# Mutational analysis of an antibody Fv designed against a VapC family toxin

The target was an archaeal VapC family toxin of a type II toxin-antitoxin system.

Target sequence (residues cited without a prefix): MKAVMVDTDFLIDVERGKASLPKAQLFLSWISLYEFLRGRKDFLIAKEKLEKVFIILLPSNEVLRKSVEIYRDLRSRGELIEERDLLVGATAISFGLPLLTKNRSHYERLTRYGLVLQDWRLPTS

Starting Fv (H: heavy, L: light, each chain numbered sequentially): VH: QVQLQQSRAELARPGASVKMSCKASGYTFEYYNMQWVKQRPGQALEWIGYILPIAGYSKNNQKFKDKATLTADKSSSTAYMQLSSLTSDDSAVYYCARRFGGFAYWGQGTTLTVSS VL: DIVLTQSPAILSVTPGDSVSLSCRASQSISDNLHWYQQRSHESPRLLITYASRSESGIPSRFSGNGSGTDFTLNINSVETEDFGMYFCQQSLTQSTTFGGGTKLEIK

Here is the predicted structure of the unmutated complex.
């Protein structure tokens, strides 16, 4: 069975009917879950619905170590990326999961650290 | 303290299957990939694959795709590896290890001997 | 796959000698390189993580350096307990790989 971690931007497109979830075992980082929920009045209901479909990946000590190491390496190269993207990418790297996102260019600097970017499915709309 | 306790040595005949275990303690088992490594006598370490216990998702080295099946039981904090269609080339010590950057924690190894 | 080539395959030395073991990666792995010691009939022991960071409890005579493709493990003043196998490992990818090893043996 295939497995994929889904980023917030793709999840929003699925909610809006602009994309479909792939036939795979589905994961969300805790950060992507937070971003999806933080602006919603119905966030507790949305959280429960998402947890029925997605396995939520909590920060572990391995994610923490990987995130700090990537941050320090990127800083030393003058190539820092948005911290949110770094943390999401490090989660995917640490759990060995490909990342499905609409913003592939935001994550390209992380491929040197083992990030695999999942190919898009074409929008159905 | 992190501990990985592996099952006893196995003796098997060619063509059989064996299932060995790795019981983890001292950390949150389901949120760390468990690695498996093969070492034949006097030879280098060979990465077999990993299991992500929270989801039962596994990925194998292509060499072991049809040889090893990795599973986990979250309730007992135990990872399993089943080796199928055994040959003498499968005679080795098999390690489980937890990845934390490098592999800082290793089981004691399970020796498999395949003989006719 | 990322191939790690260790040299020499066998290194014969007298206790008290200082030695260097080499590991070369087939592509840049930044500092994602780890060193292990394995004594006869034992599990591997992590010595150096991320090219140069010593693990807790590792004697100071062990040190590592390198980045990119070329990495070195240094053992200053080899002791009798240091004889055995040494492996490097890349952790850039989830499909981690190990080097073929260097046997450190008494001359």
């Amino acid at each position: 069975m295939k497995a994929v971690m889904v980023d917030t931007d793709f999840l929003i497109d699925v909610e809006r009917g602009k994309a479909s979830l792939p036939k795979a075992q589905l994961f969300l980082s805790w950060i992507s879950l937070y971003e999806f929920l933080r602006g919603r009045k119905d966030f507790l209901i949305a959280k429960e619905k998402l947890e029925k479909v997605f396995i939520i990946l909590l920060p572990s000590n391995e994610v923490l170590r990987k995130s700090v190491e990537i941050y320090r390496d990127l800083r030393s190269r003058g190539e820092l990326i948005e911290e949110r993207d770094l943390l999401v990418g490090a989660t995917a790297i640490s759990f060995g999961l490909p990342l499905l996102t609409k913003n592939r260019s935001h994550y390209e600097r992380l491929t040197r650290y083992g990030l695999v970017l999942q190919d898009w499915r074409l929008p159905t709309s | 303290q992190v501990q990985l306790q592996q099952s006893r040595a196995e003796l098997a005949r060619p063509g059989a299957s064996v299932k060995m275990s790795c019981k983890a303690s001292g950390y949150t088992f389901e949120y760390y990939n468990m690695q498996w490594v093969k070492q034949r006598p006097g030879q280098a370490l060979e990465w077999i694959g990993y299991i992500l216990p929270i989801a039962g998702y596994s990925k194998n080295n292509q060499k072991f795709k049809d040889k090893a099946t990795l599973t986990a039981d979250k309730s007992s904090s135990t990872a399993y590896m089943q080796l199928s269609s055994l040959t003498s080339d499968d005679s080795a010590v098999y390690y489980c290890a937890r990845r934390f950057g490098g592999f800082a924690y290793w089981g004691q190894g399970t020796t498999l001997t395949v003989s006719s | 796959d990322i191939v790690l080539t260790q040299s020499p395959a066998i290194l014969s030395v007298t206790p008290g000698d200082s030695v260097s073991l080499s590991c070369r990666a087939s592509q840049s792995i930044s500092d994602n390189l780890h060193w292990y010691q394995q004594r006869s009939h034992e599990s591997p022991r992590l010595l150096i993580t991320y090219a140069s960071r010593s693990e807790s409890g590792i004697p100071s005579r062990f040190s590592g350096n390198g980045s990119g493709t070329d990495f070195t493990l240094n053992i200053n003043s080899v002791e009798t307990e240091d004889f055995g196998m040494y492996f490097c490992q890349q952790s850039l990818t989830q499909s981690t790989t190990f080097g073929g090893g260097t046997k450190l043996e008494i001359k």

All structures and binding outcomes described here were computed, not measured.

## 1. H:R99K + L:D31M

The first variant combined H:R99K with L:D31M, and its predicted affinity was much higher than that of the starting Fv. In CDR-L1, L:Asp31 had made no stable contact with the target, whereas L:Met31 packed against Asp73 on a target helix. Exchanging a carboxylate for a flexible, uncharged side chain plausibly suited this acidic neighbour. In CDR-H3, both arginine and lysine at H:99 only grazed Glu62.

Elsewhere, H:Asn33 switched its hydrogen bond from the backbone of Ser94 to that of Phe95, H:Tyr50 also bonded to the Phe95 backbone, and the backbone of H:Gly101 bonded to Glu62. Packing was lost between H:Phe100 and Glu62 and between L:Tyr50 and Arg65. Neither mutation could be credited alone, and both were carried forward as the working design.

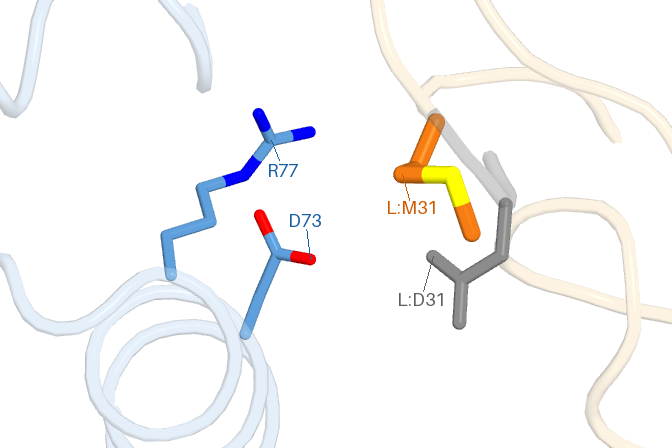
The L:D31M site with Asp73 and Arg77, showing the old side chain in gray, the new one in orange and target residues in blue. These views use one predicted model apiece and draw its polar contacts as dashes; only those that persist from model to model count as bonds in the text.

## 2. H:G101D + L:S30E

Introducing H:G101D + L:S30E was expected to hurt binding severely. In the working design, H:Gly101 hydrogen-bonded through its backbone to Glu62, and L:Ser30 rested against Arg112. The variant could not be placed reliably on the target, so its contacts were unknown. An aspartate beside Glu62 might have caused both crowding and charge repulsion, but its effect was not separated from that of L:S30E. Neither mutation was kept.

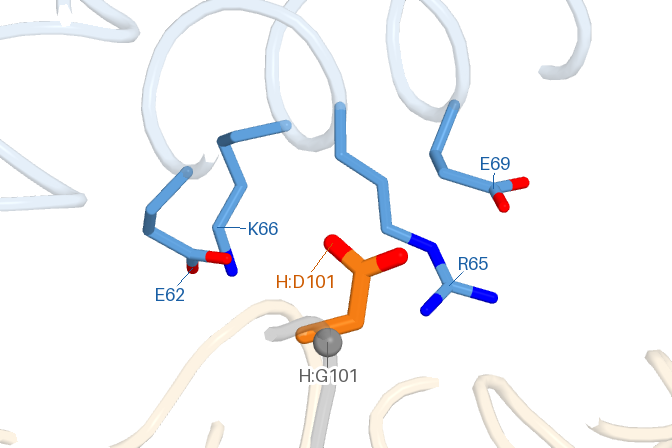
H:G101D with Glu62, Arg65, Lys66 and Glu69, the variant superimposed on the earlier design's pose.

## 3. L:Y50L

The single mutation L:Y50L raised predicted affinity. In CDR-L2, L:Tyr50 had hydrogen-bonded to Lys66 and packed against Glu69, and leucine retained only the packing. The adjacent L:Thr49 gained a hydrogen bond to Arg65, while L:Arg53 lost a salt bridge with Glu69.

The tyrosine's hydrogen bond was therefore dispensable in the model. A smaller nonpolar side chain may have let the loop settle more comfortably against the helix, bringing L:Thr49 within reach of Arg65. L:Y50L joined the working design.

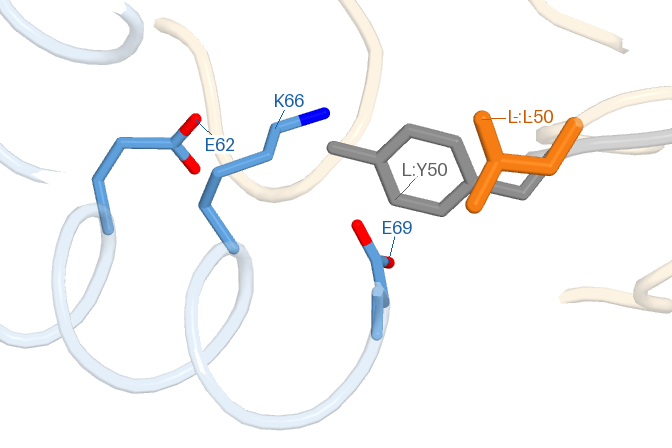
L:Y50L beside target residues Glu62, Lys66 and Glu69.

## 4. L:L50E

With L:L50E at the same position, predicted affinity was lower. The glutamate formed a salt bridge with Lys66, but it also put a negative charge close to Glu69, against which the leucine had packed. Repulsion and lost packing probably outweighed the new ion pair, a risk wherever opposite charges lie side by side on a target. Leucine was retained.

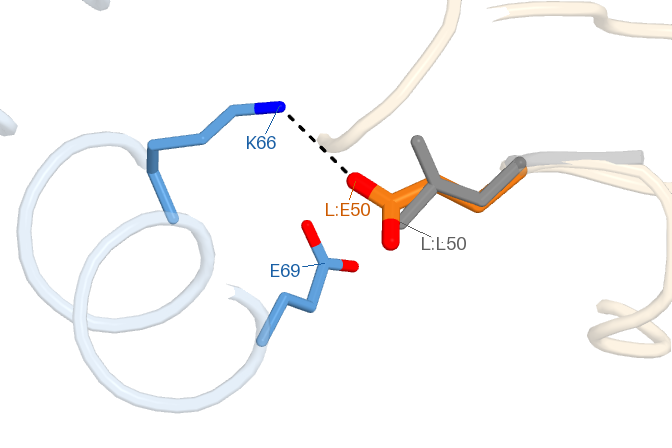
L:L50E with target residues Lys66 and Glu69.

## 5. H:A55F + L:R53E

Predicted affinity fell sharply with H:A55F + L:R53E. H:Ala55, in CDR-H2, had lain against Phe27 and made a backbone hydrogen bond to Gln25, while L:Arg53 had sat near the similarly charged Arg65 and Arg72. No dependable binding geometry emerged for the variant. Although the charge reversal might have eased repulsion from those arginines, it could have introduced repulsion from Glu69, and the phenyl ring may have been too large for the alanine's space. The pair was discarded.

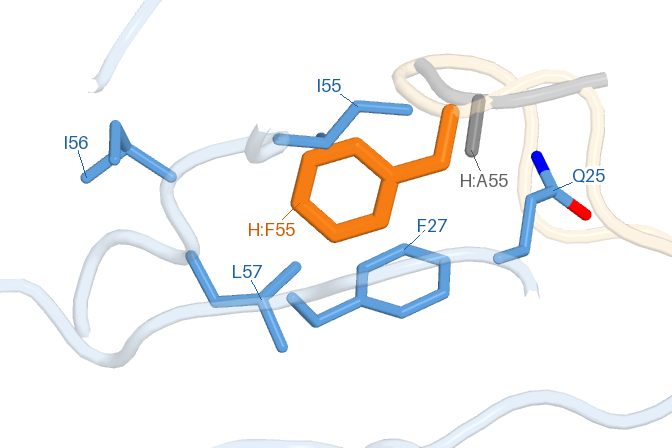
H:A55F, overlaid on the earlier design's pose, with Gln25, Phe27, Ile55, Ile56 and Leu57.

## 6. L:T49L

The framework mutation L:T49L was expected to hurt binding. L:Thr49 had hydrogen-bonded to Arg65, whereas leucine made only marginal contact with Arg65 and Glu69. Removing the hydroxyl apparently sacrificed a polar interaction without providing useful packing in return, and the working design kept its threonine.

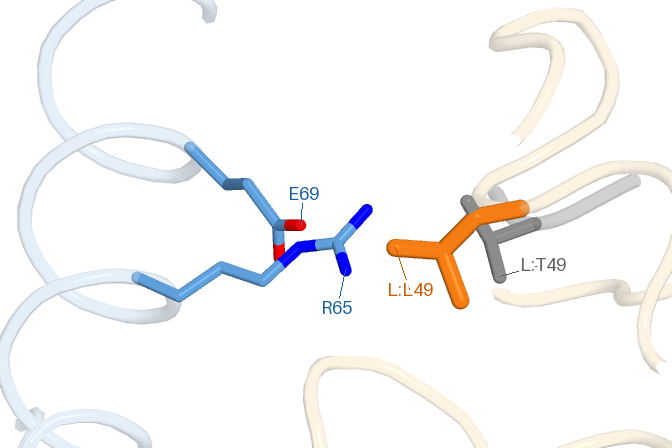
L:T49L next to target residues Arg65 and Glu69.

## 7. H:G101A + L:Q94L

The variant H:G101A + L:Q94L had much lower predicted affinity and was set aside. In CDR-L3, L:Gln94 had hydrogen-bonded to the Gly96 backbone and packed against Gly96 and Val116. The new complex was too uncertain for contacts to be assigned. A leucine side chain cannot form that hydrogen bond, and even a methyl group at H:101 might have disturbed the backbone's approach to Glu62. Either change, or both, could have been responsible.

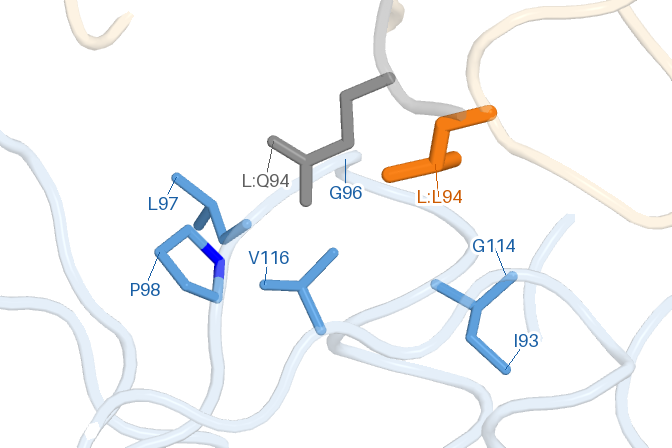
L:Q94L among target residues Ile93, Gly96, Leu97, Pro98, Gly114 and Val116.

## 8. H:L52N

On its own, H:L52N lowered predicted affinity greatly. H:Leu52 in CDR-H2 had packed against the aromatic residues Phe27 and Phe95, and with asparagine the Fv had no well-defined position on the target. Because asparagine is fairly similar to leucine in shape but polar, the result suggested that this patch depended on hydrophobic contact. The leucine stayed.

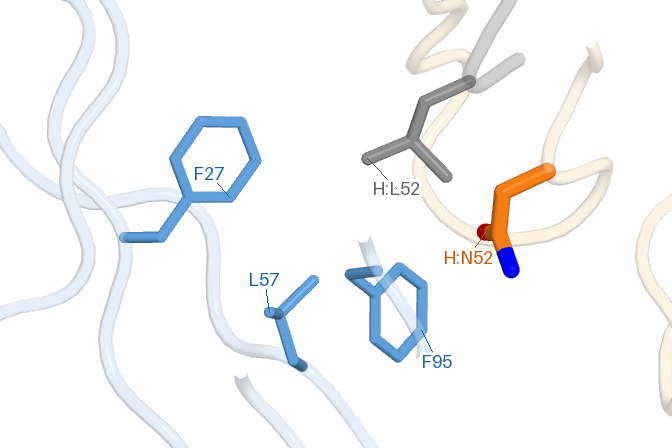
H:L52N with target residues Phe27, Leu57 and Phe95.

## 9. H:Y32G + L:L50G

Removing two side chains through H:Y32G + L:L50G was expected to hurt binding substantially. H:Tyr32 in CDR-H1 had packed against Ser60 and Glu62 and hydrogen-bonded to the Asn61 backbone, while L:Leu50 had contacted Glu69. Without them the Fv shifted, leaving H:Gly32 brushing Phe95 and L:Gly50 in a backbone-to-backbone hydrogen bond with Arg112.

The new arrangement gained salt bridges from H:Arg98 to Glu62 and from L:Arg53 to Glu69, along with packing of H:Phe100 against Glu62, but lost the bond from H:Gly101 to Glu62. These new contacts seemingly did not compensate for the original fit, and the variant was not adopted.

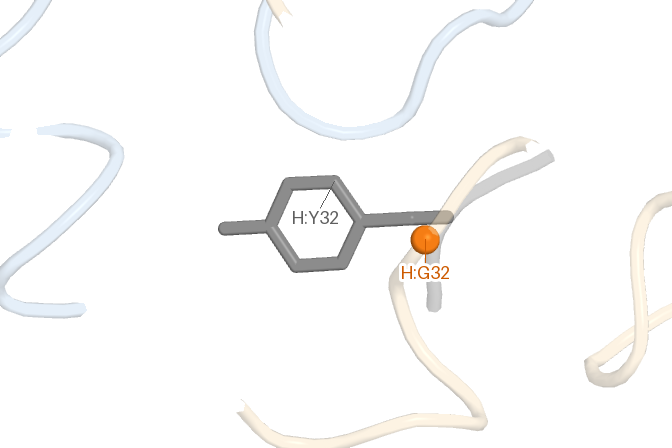
H:Y32G with the old binder superimposed on the new pose, where no target residue was near enough to be drawn.

## 10. H:Y32R + H:G101S

For H:Y32R + H:G101S, predicted affinity was far below that of the working design, which remained unchanged. Both original residues had engaged Glu62, and the variant yielded no trustworthy model of the complex. Arginine could in principle pair with that glutamate, but it may have been a poor substitute for the tyrosine ring along Ser60 to Glu62. Serine may also have restricted a backbone conformation available to glycine.

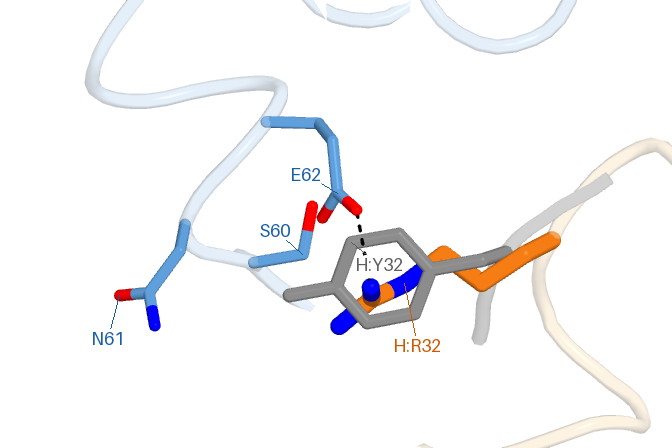
H:Y32R alongside target residues Ser60, Asn61 and Glu62.

## 11. L:L50Q + L:L92N

Replacing two leucines with amides in L:L50Q + L:L92N gave lower predicted affinity. L:Gln50 still packed against Glu69, and L:Asn92 in CDR-L3, like the leucine before it, only skimmed Thr111, Arg112 and Gly114. The contacts thus did not explain the decline. Both leucines were kept.

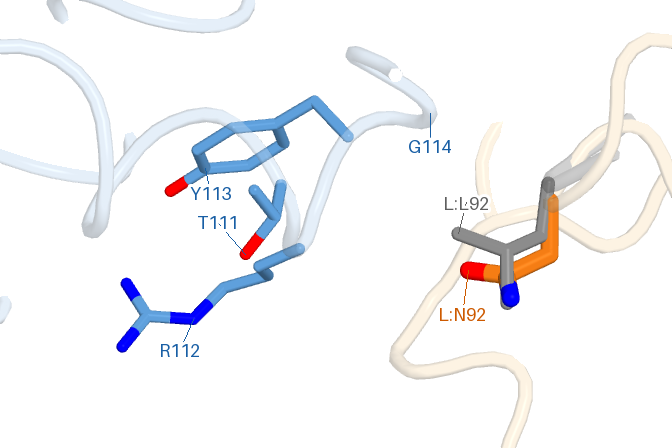
L:L92N near target residues Thr111, Arg112, Tyr113 and Gly114.

## 12. H:L52E

A large loss of predicted affinity followed H:L52E, and the mutation was rejected. As with asparagine, the Fv could no longer be positioned with confidence. Burying a carboxylate against Phe27 and Phe95 would strip it of water without offering a complementary charge. Together, the two single mutations at H:52 supported a need for a nonpolar side chain there.

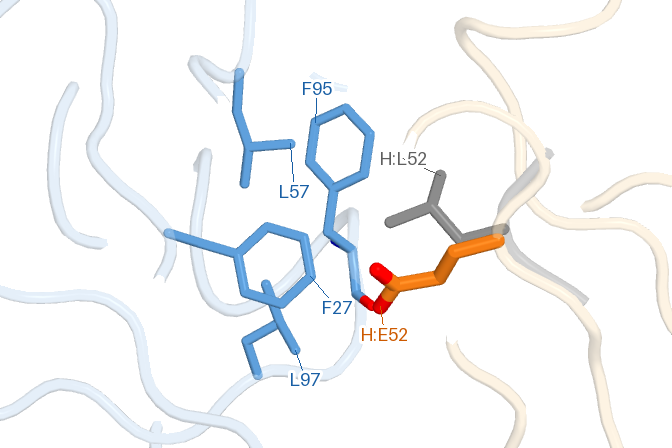
H:L52E, placed on the earlier design's pose, with Phe27, Leu57, Phe95 and Leu97.

## 13. H:Y31F + H:F100L

The combination H:Y31F + H:F100L was expected to hurt binding greatly. H:Tyr31 had packed against Leu58, and H:Phe100 had lain against Asn61 and Arg65, with a backbone hydrogen bond to the latter. The variant's binding mode was unresolved. Leucine may have lacked the flat surface that phenylalanine presented to the helix, although a role for the missing tyrosine hydroxyl could not be excluded. Both original residues remained.

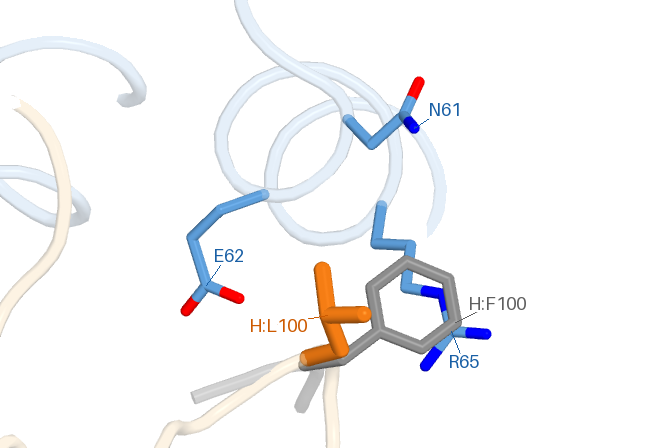
H:F100L with target residues Asn61, Glu62 and Arg65.

## 14. H:A55M + L:R53L

Predicted affinity was much lower with H:A55M + L:R53L. H:Met55 packed against Gln25, Phe27 and Ile55 but lacked the alanine's backbone hydrogen bond to Gln25. L:Leu53 removed the positive charge near Arg65 and Arg72 and scarcely reached Glu69, while L:Gln94 lost its packing against Val116. Broader contact at H:55 may have come at the cost of backbone placement, though the paired mutations left the cause open. Neither was carried forward.

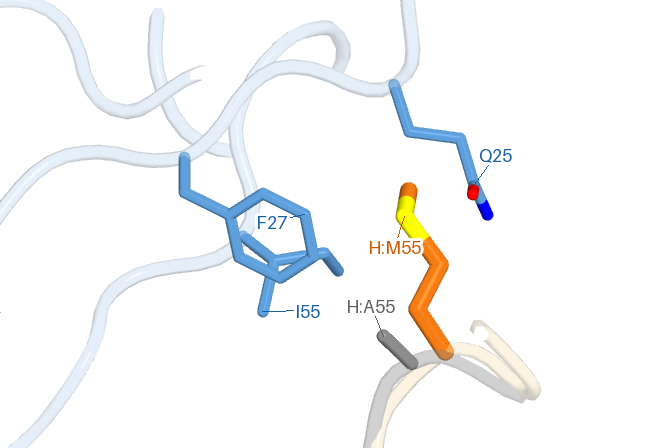
H:A55M beside target residues Gln25, Phe27 and Ile55.

## 15. H:Y32V + L:L92V

The mutations H:Y32V + L:L92V reduced predicted affinity and were not retained. H:Val32 made no persistent contact where tyrosine had engaged Ser60, Asn61 and Glu62, whereas L:Val92 preserved the leucine's glancing contacts with Thr111, Arg112 and Gly114. Loss of the tyrosine was the likelier cause, although it was not tested alone.

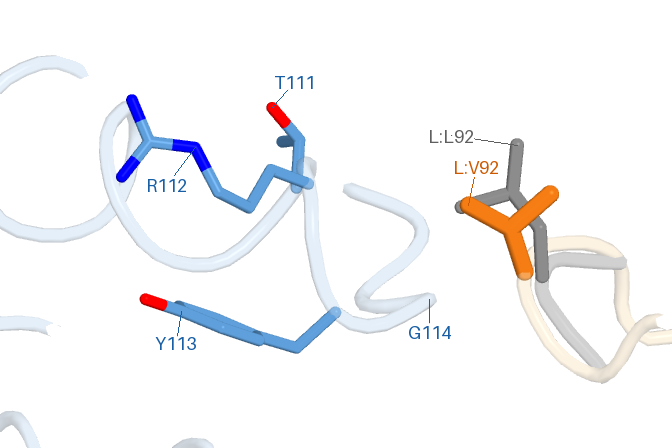
L:L92V with target residues Thr111, Arg112, Tyr113 and Gly114.

## The final design and the preferences of the target

The best design overall was variant 3, carrying H:R99K + L:D31M + L:Y50L. Its interface was modelled with confidence, and its predicted affinity was much higher than that of the starting Fv.

Final sequence: VH: QVQLQQSRAELARPGASVKMSCKASGYTFEYYNMQWVKQRPGQALEWIGYILPIAGYSKNNQKFKDKATLTADKSSSTAYMQLSSLTSDDSAVYYCARKFGGFAYWGQGTTLTVSS VL: DIVLTQSPAILSVTPGDSVSLSCRASQSISMNLHWYQQRSHESPRLLITLASRSESGIPSRFSGNGSGTDFTLNINSVETEDFGMYFCQQSLTQSTTFGGGTKLEIK

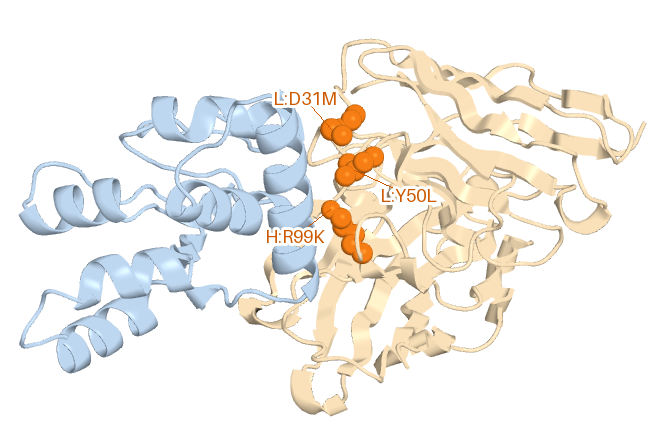
The whole final complex, with the target in pale blue, the binder in pale orange and side chains that differ from the start as orange spheres.

At the target's Phe27 and Phe95 patch, the predictions favoured a hydrophobic residue at H:52, the clearest preference shown by single mutations. Along the helix bearing Arg65, Lys66 and Glu69, they favoured a hydrogen-bonding threonine at L:49 and a medium-sized nonpolar residue at L:50, where leucine surpassed both tyrosine and glutamate.

Paired mutations gave more tentative support to aromatic residues at H:32 and H:100 around Asn61, glycine at H:101 beside Glu62, a small residue at H:55, and glutamine at L:94 against the Gly96 backbone. Methionine at L:31, which contacted Asp73 and Tyr113 in the final model, was favoured together with lysine at H:99, which there packed against Glu62.

The predictions argued against polar or charged residues at H:52, an acidic residue at L:50 and loss of the L:49 hydroxyl. Less directly, they also disfavoured enlarging H:Ala55 or H:Gly101 and removing the ring of H:Tyr32.